# Reading an Interface: A Minibinder Against a Nucleotidyltransferase Family Protein

Target, a bacterial nucleotidyltransferase family protein: MPYEALSQDRLRQALRRLGELARAEGVELELSLYGGAVFTLVYGSRESTKDVDGIIRPSEIGRKLARQVAREQTLPEDWLNSDVAQFLAEREERRPYPKDDLGSGLVVTIPTAAYLLALKLRACRPPLPGYPGDEADILFLLGKLQPAAREDIDILFARFFPHDVLSPRAEDIIDDWLTRGD
Starting binder, a 67-residue minibinder: MSEERRAELLKELEEVKESYRKAEKELEKLVKEHGGPSNFDEYLAIFEAINSNFYAKFKKIVLELRK

The two are predicted to dock like this:
Amino acid sequence: MPYEALSQDRLRQALRRLGELARAEGVELELSLYGGAVFTLVYGSRESTKDVDGIIRPSEIGRKLARQVAREQTLPEDWLNSDVAQFLAEREERRPYPKDDLGSGLVVTIPTAAYLLALKLRACRPPLPGYPGDEADILFLLGKLQPAAREDIDILFARFFPHDVLSPRAEDIIDDWLTRGD
Amino acid sequence: MSEERRAELLKELEEVKESYRKAEKELEKLVKEHGGPSNFDEYLAIFEAINSNFYAKFKKIVLELRK
Repeated sequence: MPYEALSQDRLRQALRRLGELARAEGVELELSLYGGAVFTLVYGSRESTKDVDGIIRPSEIGRKLARQVAREQTLPEDWLNSDVAQFLAEREERRPYPKDDLGSGLVVTIPTAAYLLALKLRACRPPLPGYPGDEADILFLLGKLQPAAREDIDILFARFFPHDVLSPRAEDIIDDWLTRGD
Repeated sequence: MSEERRAELLKELEEVKESYRKAEKELEKLVKEHGGPSNFDEYLAIFEAINSNFYAKFKKIVLELRK
């Protein structure tokens, strides 16, 4: 049977359980969260996400406990994965996710809105099978950050990816947004 | 560098951007006509190839413009 997507509530339930298991093992896990899970958990701009893309430390015990959560809650074995690791900036900007939402045992960090926008602009995927693309997330973050001019976005992008350039797709999304305003 | 050479390089840059847009439009068509859940990775790889080609050509032109 195919697994259902992770709603905000299911995501919280899985992360809270991961923290409980870590606490029972006498360890504290750190999870650097990325991608759709940030939009679902933090901003609520997505109703659900396919998986949790993140980096968990310590890696071996963290992955073991994530697999146990998957068995208990009928999630895919790889619901927590680190596919994003190869695409990260050398210098990240991250902030803590509130501990009162997840309890003890798991410390979660999330990218700042600016860093998340840079990550999305670099990827800037079109709609693909089973994936609606990155445009909606980009537009959401632009609306949140309210850059005044194209130069502000160029500076933001170069802060994280100084050796990359915005693709024509990313430029078109940005230019359309700036032209329409608000 | 001459003004003519600079103009040629800027024109080439715009052609590279247009080539990217054409390739992306073809990908969109293929996804709509043939896309299914099992071939996400296949289409992602095509998109990544479009990006790689753009970045390689863009970098080459920018390096020449800096001379």

All structures and all changes in binding described here are computed; none has been measured.

The site on the target combines greasy and charged patches. Loop residues C124 to Y131 offer proline, leucine and tyrosine surfaces beside R125. A second stretch, P162 to D172, runs from H163 and D164 through V165 and P168 to R169, E171 and D172. R122 lies nearby. The binder answers with two helices. Helix 1 places K17, Y20, R21 and E24 over P168 and its charged neighbors. Helix 2 sets F40, L44 and F47 against the 124–131 loop, and F54, Y55 and F58 near V165 and P168.

Each variant below is compared with the template, the best design so far.

## 1. E24Y, Y43S, E48Y

In the template, the binder's E24 forms a salt bridge with the target's R169, Y43 rests on P129, and E48 has no steady contact. What happens when E24 becomes tyrosine, Y43 serine and E48 tyrosine?

The variant is predicted to bind far worse, so the template stands. Y24 now touches P126 and hydrogen-bonds to R169, S43 still meets P129, and Y48 only grazes F87. A likely factor is the loss of E24's negative charge beside R169, though the three mutations cannot be separated.

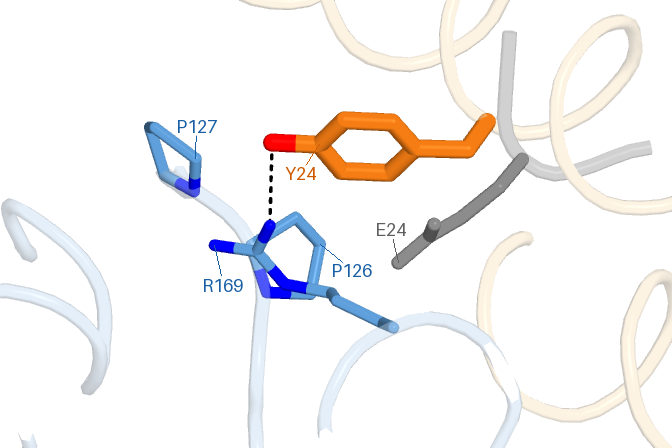
E24Y near target residues P126, P127 and R169, with the old side chain gray, the new one orange and the target blue. In every panel, a dashed line is a polar contact in that particular model; some don't hold up in repeat predictions, and the text doesn't count them.

## 2. Y43F, K59R, R66Q

Y43 lies against P129, while K59 and R66, late in helix 2, make no steady contact. Does it help to remove the hydroxyl at 43, exchange lysine for arginine at 59, and make 66 a neutral glutamine?

The calculation favors this variant, and all three mutations carry forward into the new template. F43 keeps P129, and Q66 remains without steady contact. R59 reaches H163 and forms a salt bridge with D164, despite sitting close to like-charged R122. That new charge pairing probably contributes, but the gain belongs to the set.

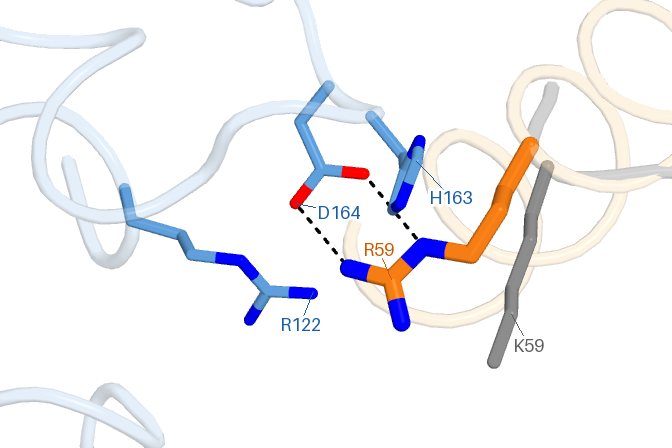
K59R near target residues R122, H163 and D164, with the old binder laid onto the new pose.

## 3. F54I, Q66R

F54, in helix 2, packs against V165, S167 and P168; Q66 has no steady contact. Can isoleucine replace the phenylalanine while arginine returns at 66?

The predicted effect is strongly negative, and the template is kept. The model gives no reliable pose, so new contacts cannot be described. Isoleucine lacks the aromatic ring that covers this patch, which may matter more than the change at the contact-free position 66.

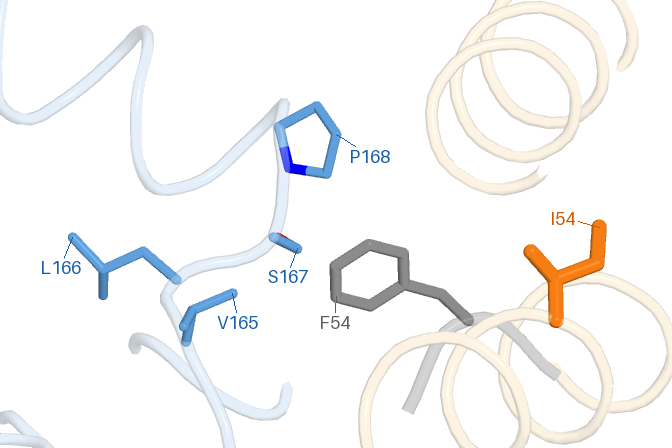
F54I near target residues V165, L166, S167 and P168, with the variant laid onto the earlier design's pose.

## 4. Y20F, F43M

Y20, in helix 1, touches S167, P168 and R169, and F43 sits on P129. What if Y20 loses its hydroxyl and F43 becomes a flexible methionine?

The calculation sees essentially no difference, and the template stays. Both new side chains keep the contacts of the old ones. The hydroxyl at 20 seems to add little, and methionine is apparently greasy enough for P129.

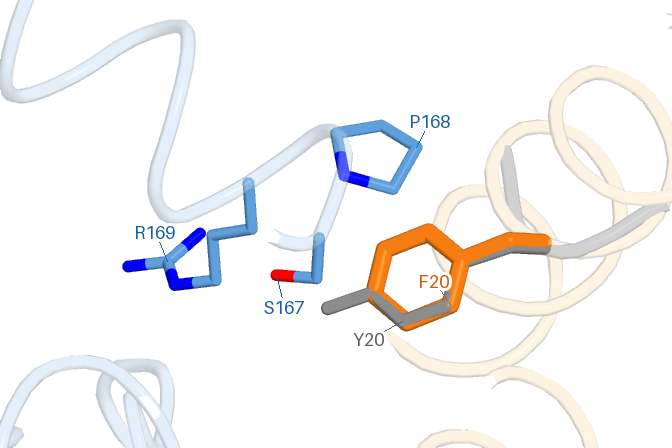
Y20F near target residues S167, P168 and R169.

## 5. E12M, F40L, L63I

F40 opens helix 2's contact with the target, packing on L128 and Y131. E12 touches nothing steadily, and L63 just brushes H163. How does the design respond to methionine at 12, leucine at 40 and isoleucine at 63?

Binding is predicted to be greatly impaired, so none of these mutations is kept. The pose is too uncertain to read contacts from. Of the three positions, 40 had the most to lose, and leucine has no aromatic ring to set against L128 and Y131.

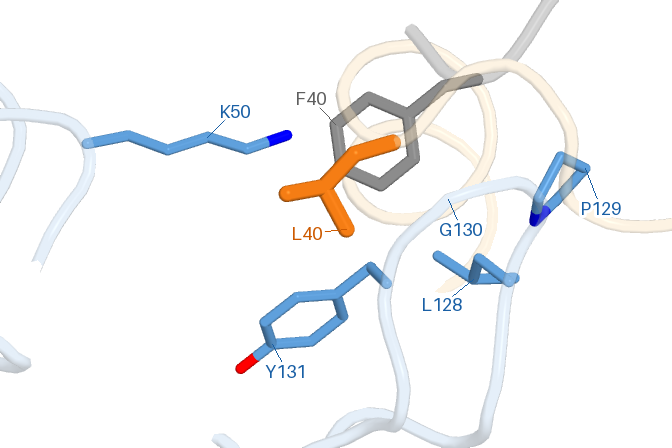
F40L near target residues K50, L128, P129, G130 and Y131, with the variant laid onto the earlier design's pose.

## 6. Y20F, E24M, V62L

Here Y20F returns, now with E24M and V62L. Y20 covers S167, P168 and R169, E24 pairs with R169, and V62 has no steady contact. Can methionine do glutamate's work?

The variant is disfavored by the calculation, and the template remains. F20 preserves its contacts and L62 lightly meets V165, but M24 shifts to P126 and leaves R169. An uncharged side chain cannot form the salt bridge, a plausible reason for the decline.

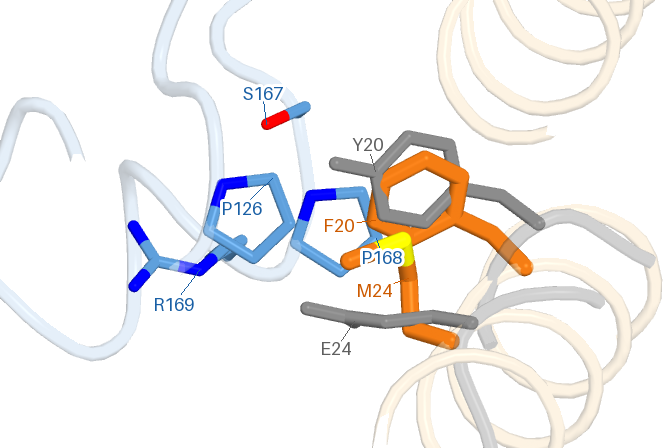
Y20F and E24M near target residues P126, S167, P168 and R169.

## 7. E24Y, F54L, R59T

Three contact residues change together: E24, paired with R169; F54, packed on V165, S167 and P168; and R59, paired with D164. Will tyrosine, leucine and threonine hold the site?

The variant is predicted to bind far worse, leaving the template unchanged. No dependable pose emerges. Both E24Y and R59T remove a charge that had an opposite partner on the target, which may explain much of the damage, though F54L could share in it.

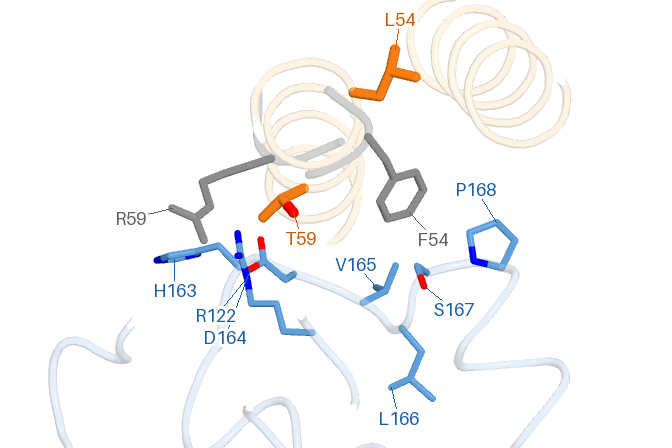
R59T and F54L near target residues R122, H163, D164, V165, L166, S167 and P168, with the variant laid onto the earlier design's pose.

## 8. F47K, R59M, L63H

F47, mid-helix 2, nestles against C124, R125 and P126. R59 pairs with D164, and L63 lightly meets H163. What follows from lysine at 47, methionine at 59 and histidine at 63?

The predicted effect is strongly negative, and the mutations are dropped. The model cannot place the variant with confidence. Lysine would bring positive charge toward R125 where a greasy ring had been, a likely source of trouble, but the other two mutations may also count.

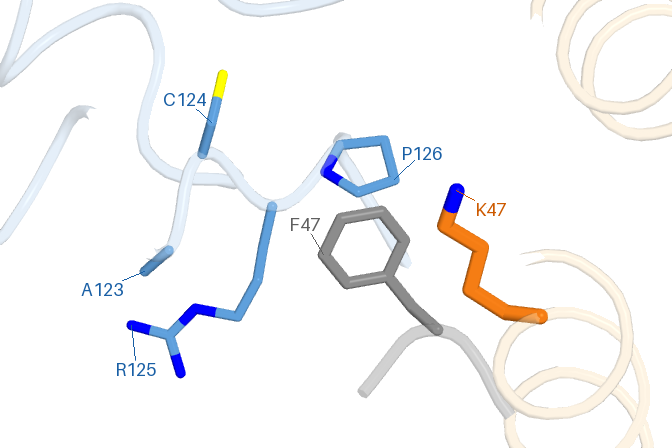
F47K near target residues A123, C124, R125 and P126.

## 9. F40H, F47L

Both aromatic residues facing the loop change: F40, on L128 and Y131, to histidine, and F47, on C124, R125 and P126, to leucine. Is some of their surface enough?

The calculation disfavors the pair, so the template holds. H40 keeps L128 and hydrogen-bonds to the backbone of P129, but loses Y131; L47 loses C124. New salt bridges from K17 to E171 and E28 to R169 do not rescue the result. Reduced greasy contact with the loop is a reasonable explanation.

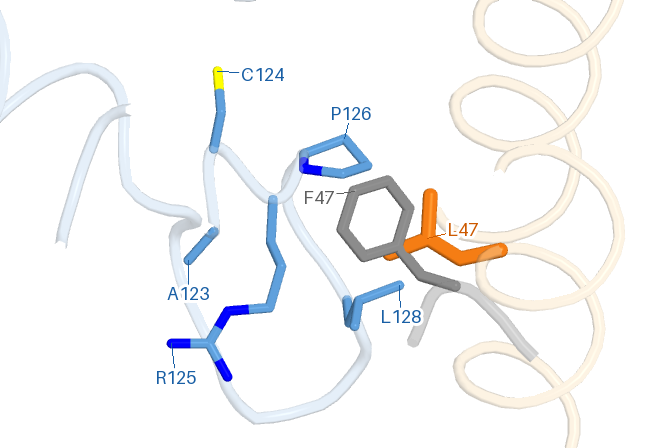
F47L near target residues A123, C124, R125, P126 and L128.

## 10. Y20H, E48G

Y20 lies over S167, P168 and R169, and in the current template E48 forms a salt bridge with R125. What if they become histidine and glycine?

Binding is predicted to be much worse, and neither mutation is retained. With no trustworthy pose, the contacts offer limited help. Glycine has no side chain to pair with R125, which may be part of the cause.

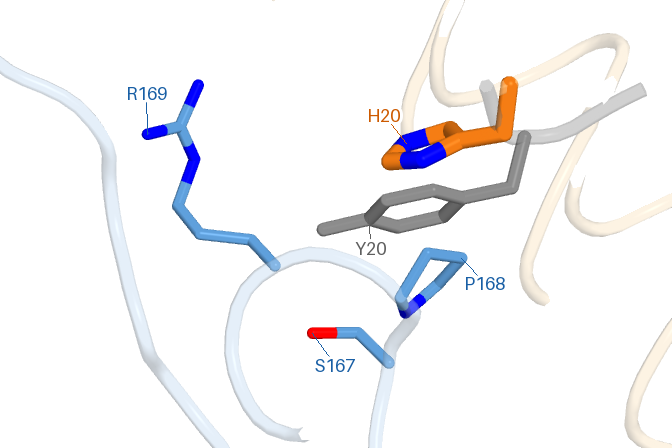
Y20H near target residues S167, P168 and R169.

## 11. R21Q, F40A, R59H

R21 pairs with D172 and touches P168, F40 packs on L128 and Y131, and R59 pairs with D164. Can glutamine, alanine and histidine stand in?

They are predicted to impair binding, and the template is unchanged. Q21 keeps P168 without the salt bridge, A40 only skims L128, P129 and Y131, and H59 holds H163 while hydrogen-bonding to D164. Alanine's small size probably costs contact at 40, although the loss cannot be assigned to it alone.

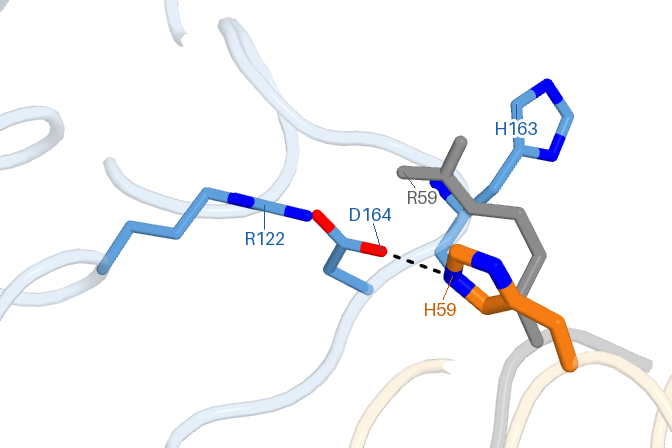
R59H near target residues R122, H163 and D164.

## 12. K17R, Y20F, E48K

K17 sits on P168, Y20 on S167, P168 and R169, and E48 pairs with R125. Does arginine at 17 compensate for phenylalanine at 20 and lysine at 48?

The predicted effect is strongly negative; the template stays. R17 does gain a salt bridge with E171, but F20 retains only P168 and K48 has no steady contact. Reversing the charge at 48 likely hurts, since R125 is positive too.

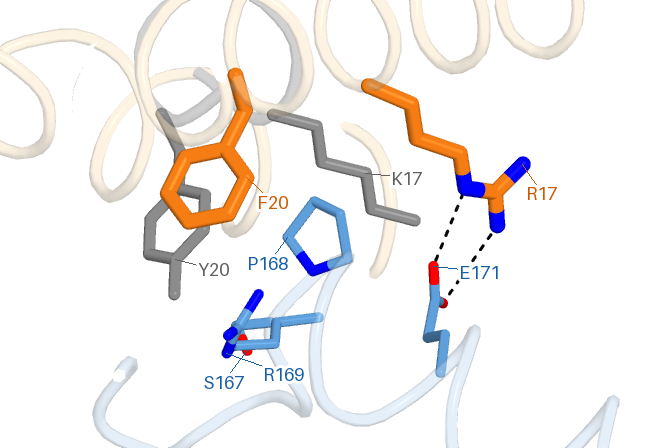
Y20F and K17R near target residues S167, P168, R169 and E171.

## 13. R21V, Y55D

R21 pairs with D172, and Y55, in helix 2, packs on R122, F157 and D164. How do valine and aspartate fare instead?

This variant is predicted to bind worse, so it is set aside. V21 has no steady contact, and D55 just grazes V165 rather than engaging R122. The lost R21–D172 charge pair is one likely cost; aspartate may also be too short to use its charge here.

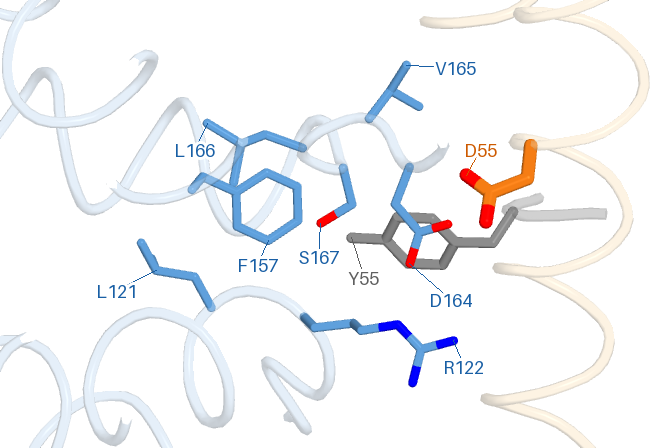
Y55D near target residues L121, R122, F157, D164, V165, L166 and S167.

## 14. K17E, F40A, E48S

K17 touches P168, F40 covers L128 and Y131, and E48 pairs with R125. What if they become glutamate, alanine and serine?

The calculation strongly disfavors the combination, and the template persists. Its pose is not reliable enough to interpret. Glutamate at 17 would put negative charge near acidic E171, one probable problem among three simultaneous changes.

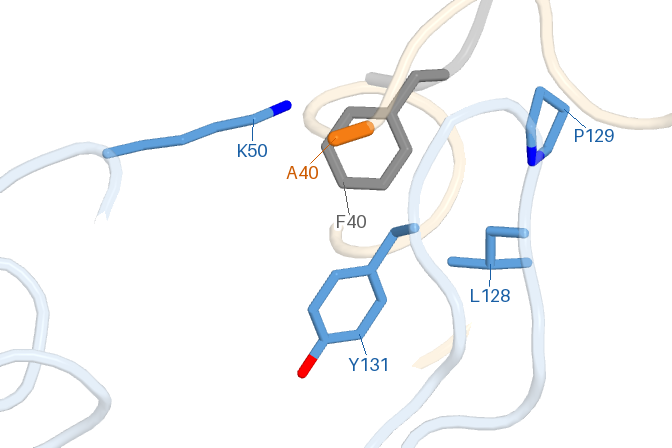
F40A near target residues K50, L128, P129 and Y131, with the variant laid onto the earlier design's pose.

## 15. Y55E, F58S

Y55 packs on R122, F157 and D164, and F58 sits on V165 one helical turn later. Could glutamate and the much smaller serine serve here?

The variant is predicted to bind better, and both mutations are adopted. E55 forms a salt bridge with R122, while S58 barely meets V165. Elsewhere, F54 adds L166, V62 reaches H163, and K17 pairs with E171. An acid suits positively charged R122, a likely benefit, but the effect of F58S is not isolated.

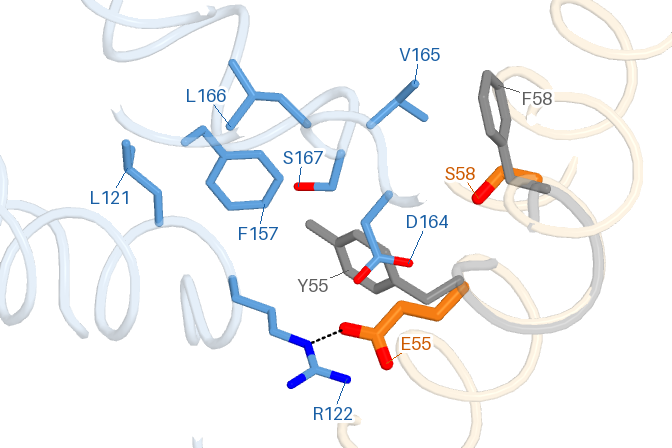
Y55E and F58S near target residues L121, R122, F157, D164, V165, L166 and S167.

## What this target wants from a binder

The last variant is the best design overall, predicted to bind far better than the start. It carries Y43F, K59R, R66Q, Y55E and F58S: MSEERRAELLKELEEVKESYRKAEKELEKLVKEHGGPSNFDEFLAIFEAINSNFEAKSRKIVLELQK

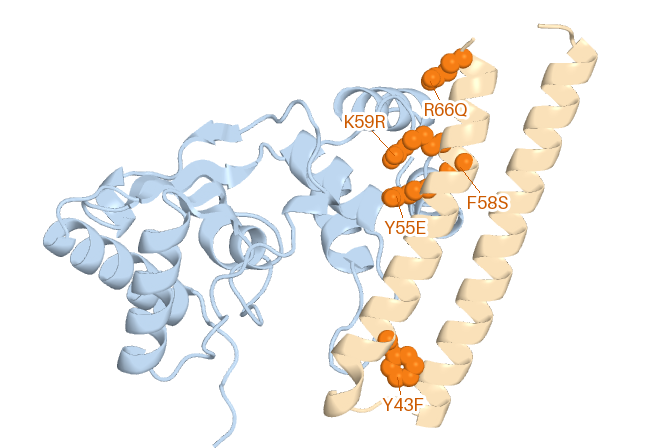
The whole final complex, with the target pale blue, the binder pale orange and the side chains that differ from the start shown as orange spheres.

The predictions favor matching charge to charge around a greasy core. Near R169 and R122, they favor acids: E24 and E55. Near D164, E171 and D172, they favor bases: R59, K17 and R21. Every replacement tried at 24 or 21 falls in a losing variant, as does every replacement of R59, though always alongside other mutations. At 55, glutamate appears in a winner and the shorter aspartate in a loser, again with different partners.

Large aromatics suit the greasy surfaces: F40 on L128 and Y131, F47 on C124 to P126, and F54 on V165 to P168. Smaller or polar substitutes there appear only in losing variants. Position 20 needs the ring more clearly than the hydroxyl, since phenylalanine is neutral in one pairing. Position 43 accepts phenylalanine or methionine against P129.

Avoid positive charge facing R125, and be wary of replacing E48: all four substitutes tried there accompany large predicted losses, even though its salt bridge is absent from the final interface. Because most mutations were tested in groups, these are leanings to test one at a time, not rules.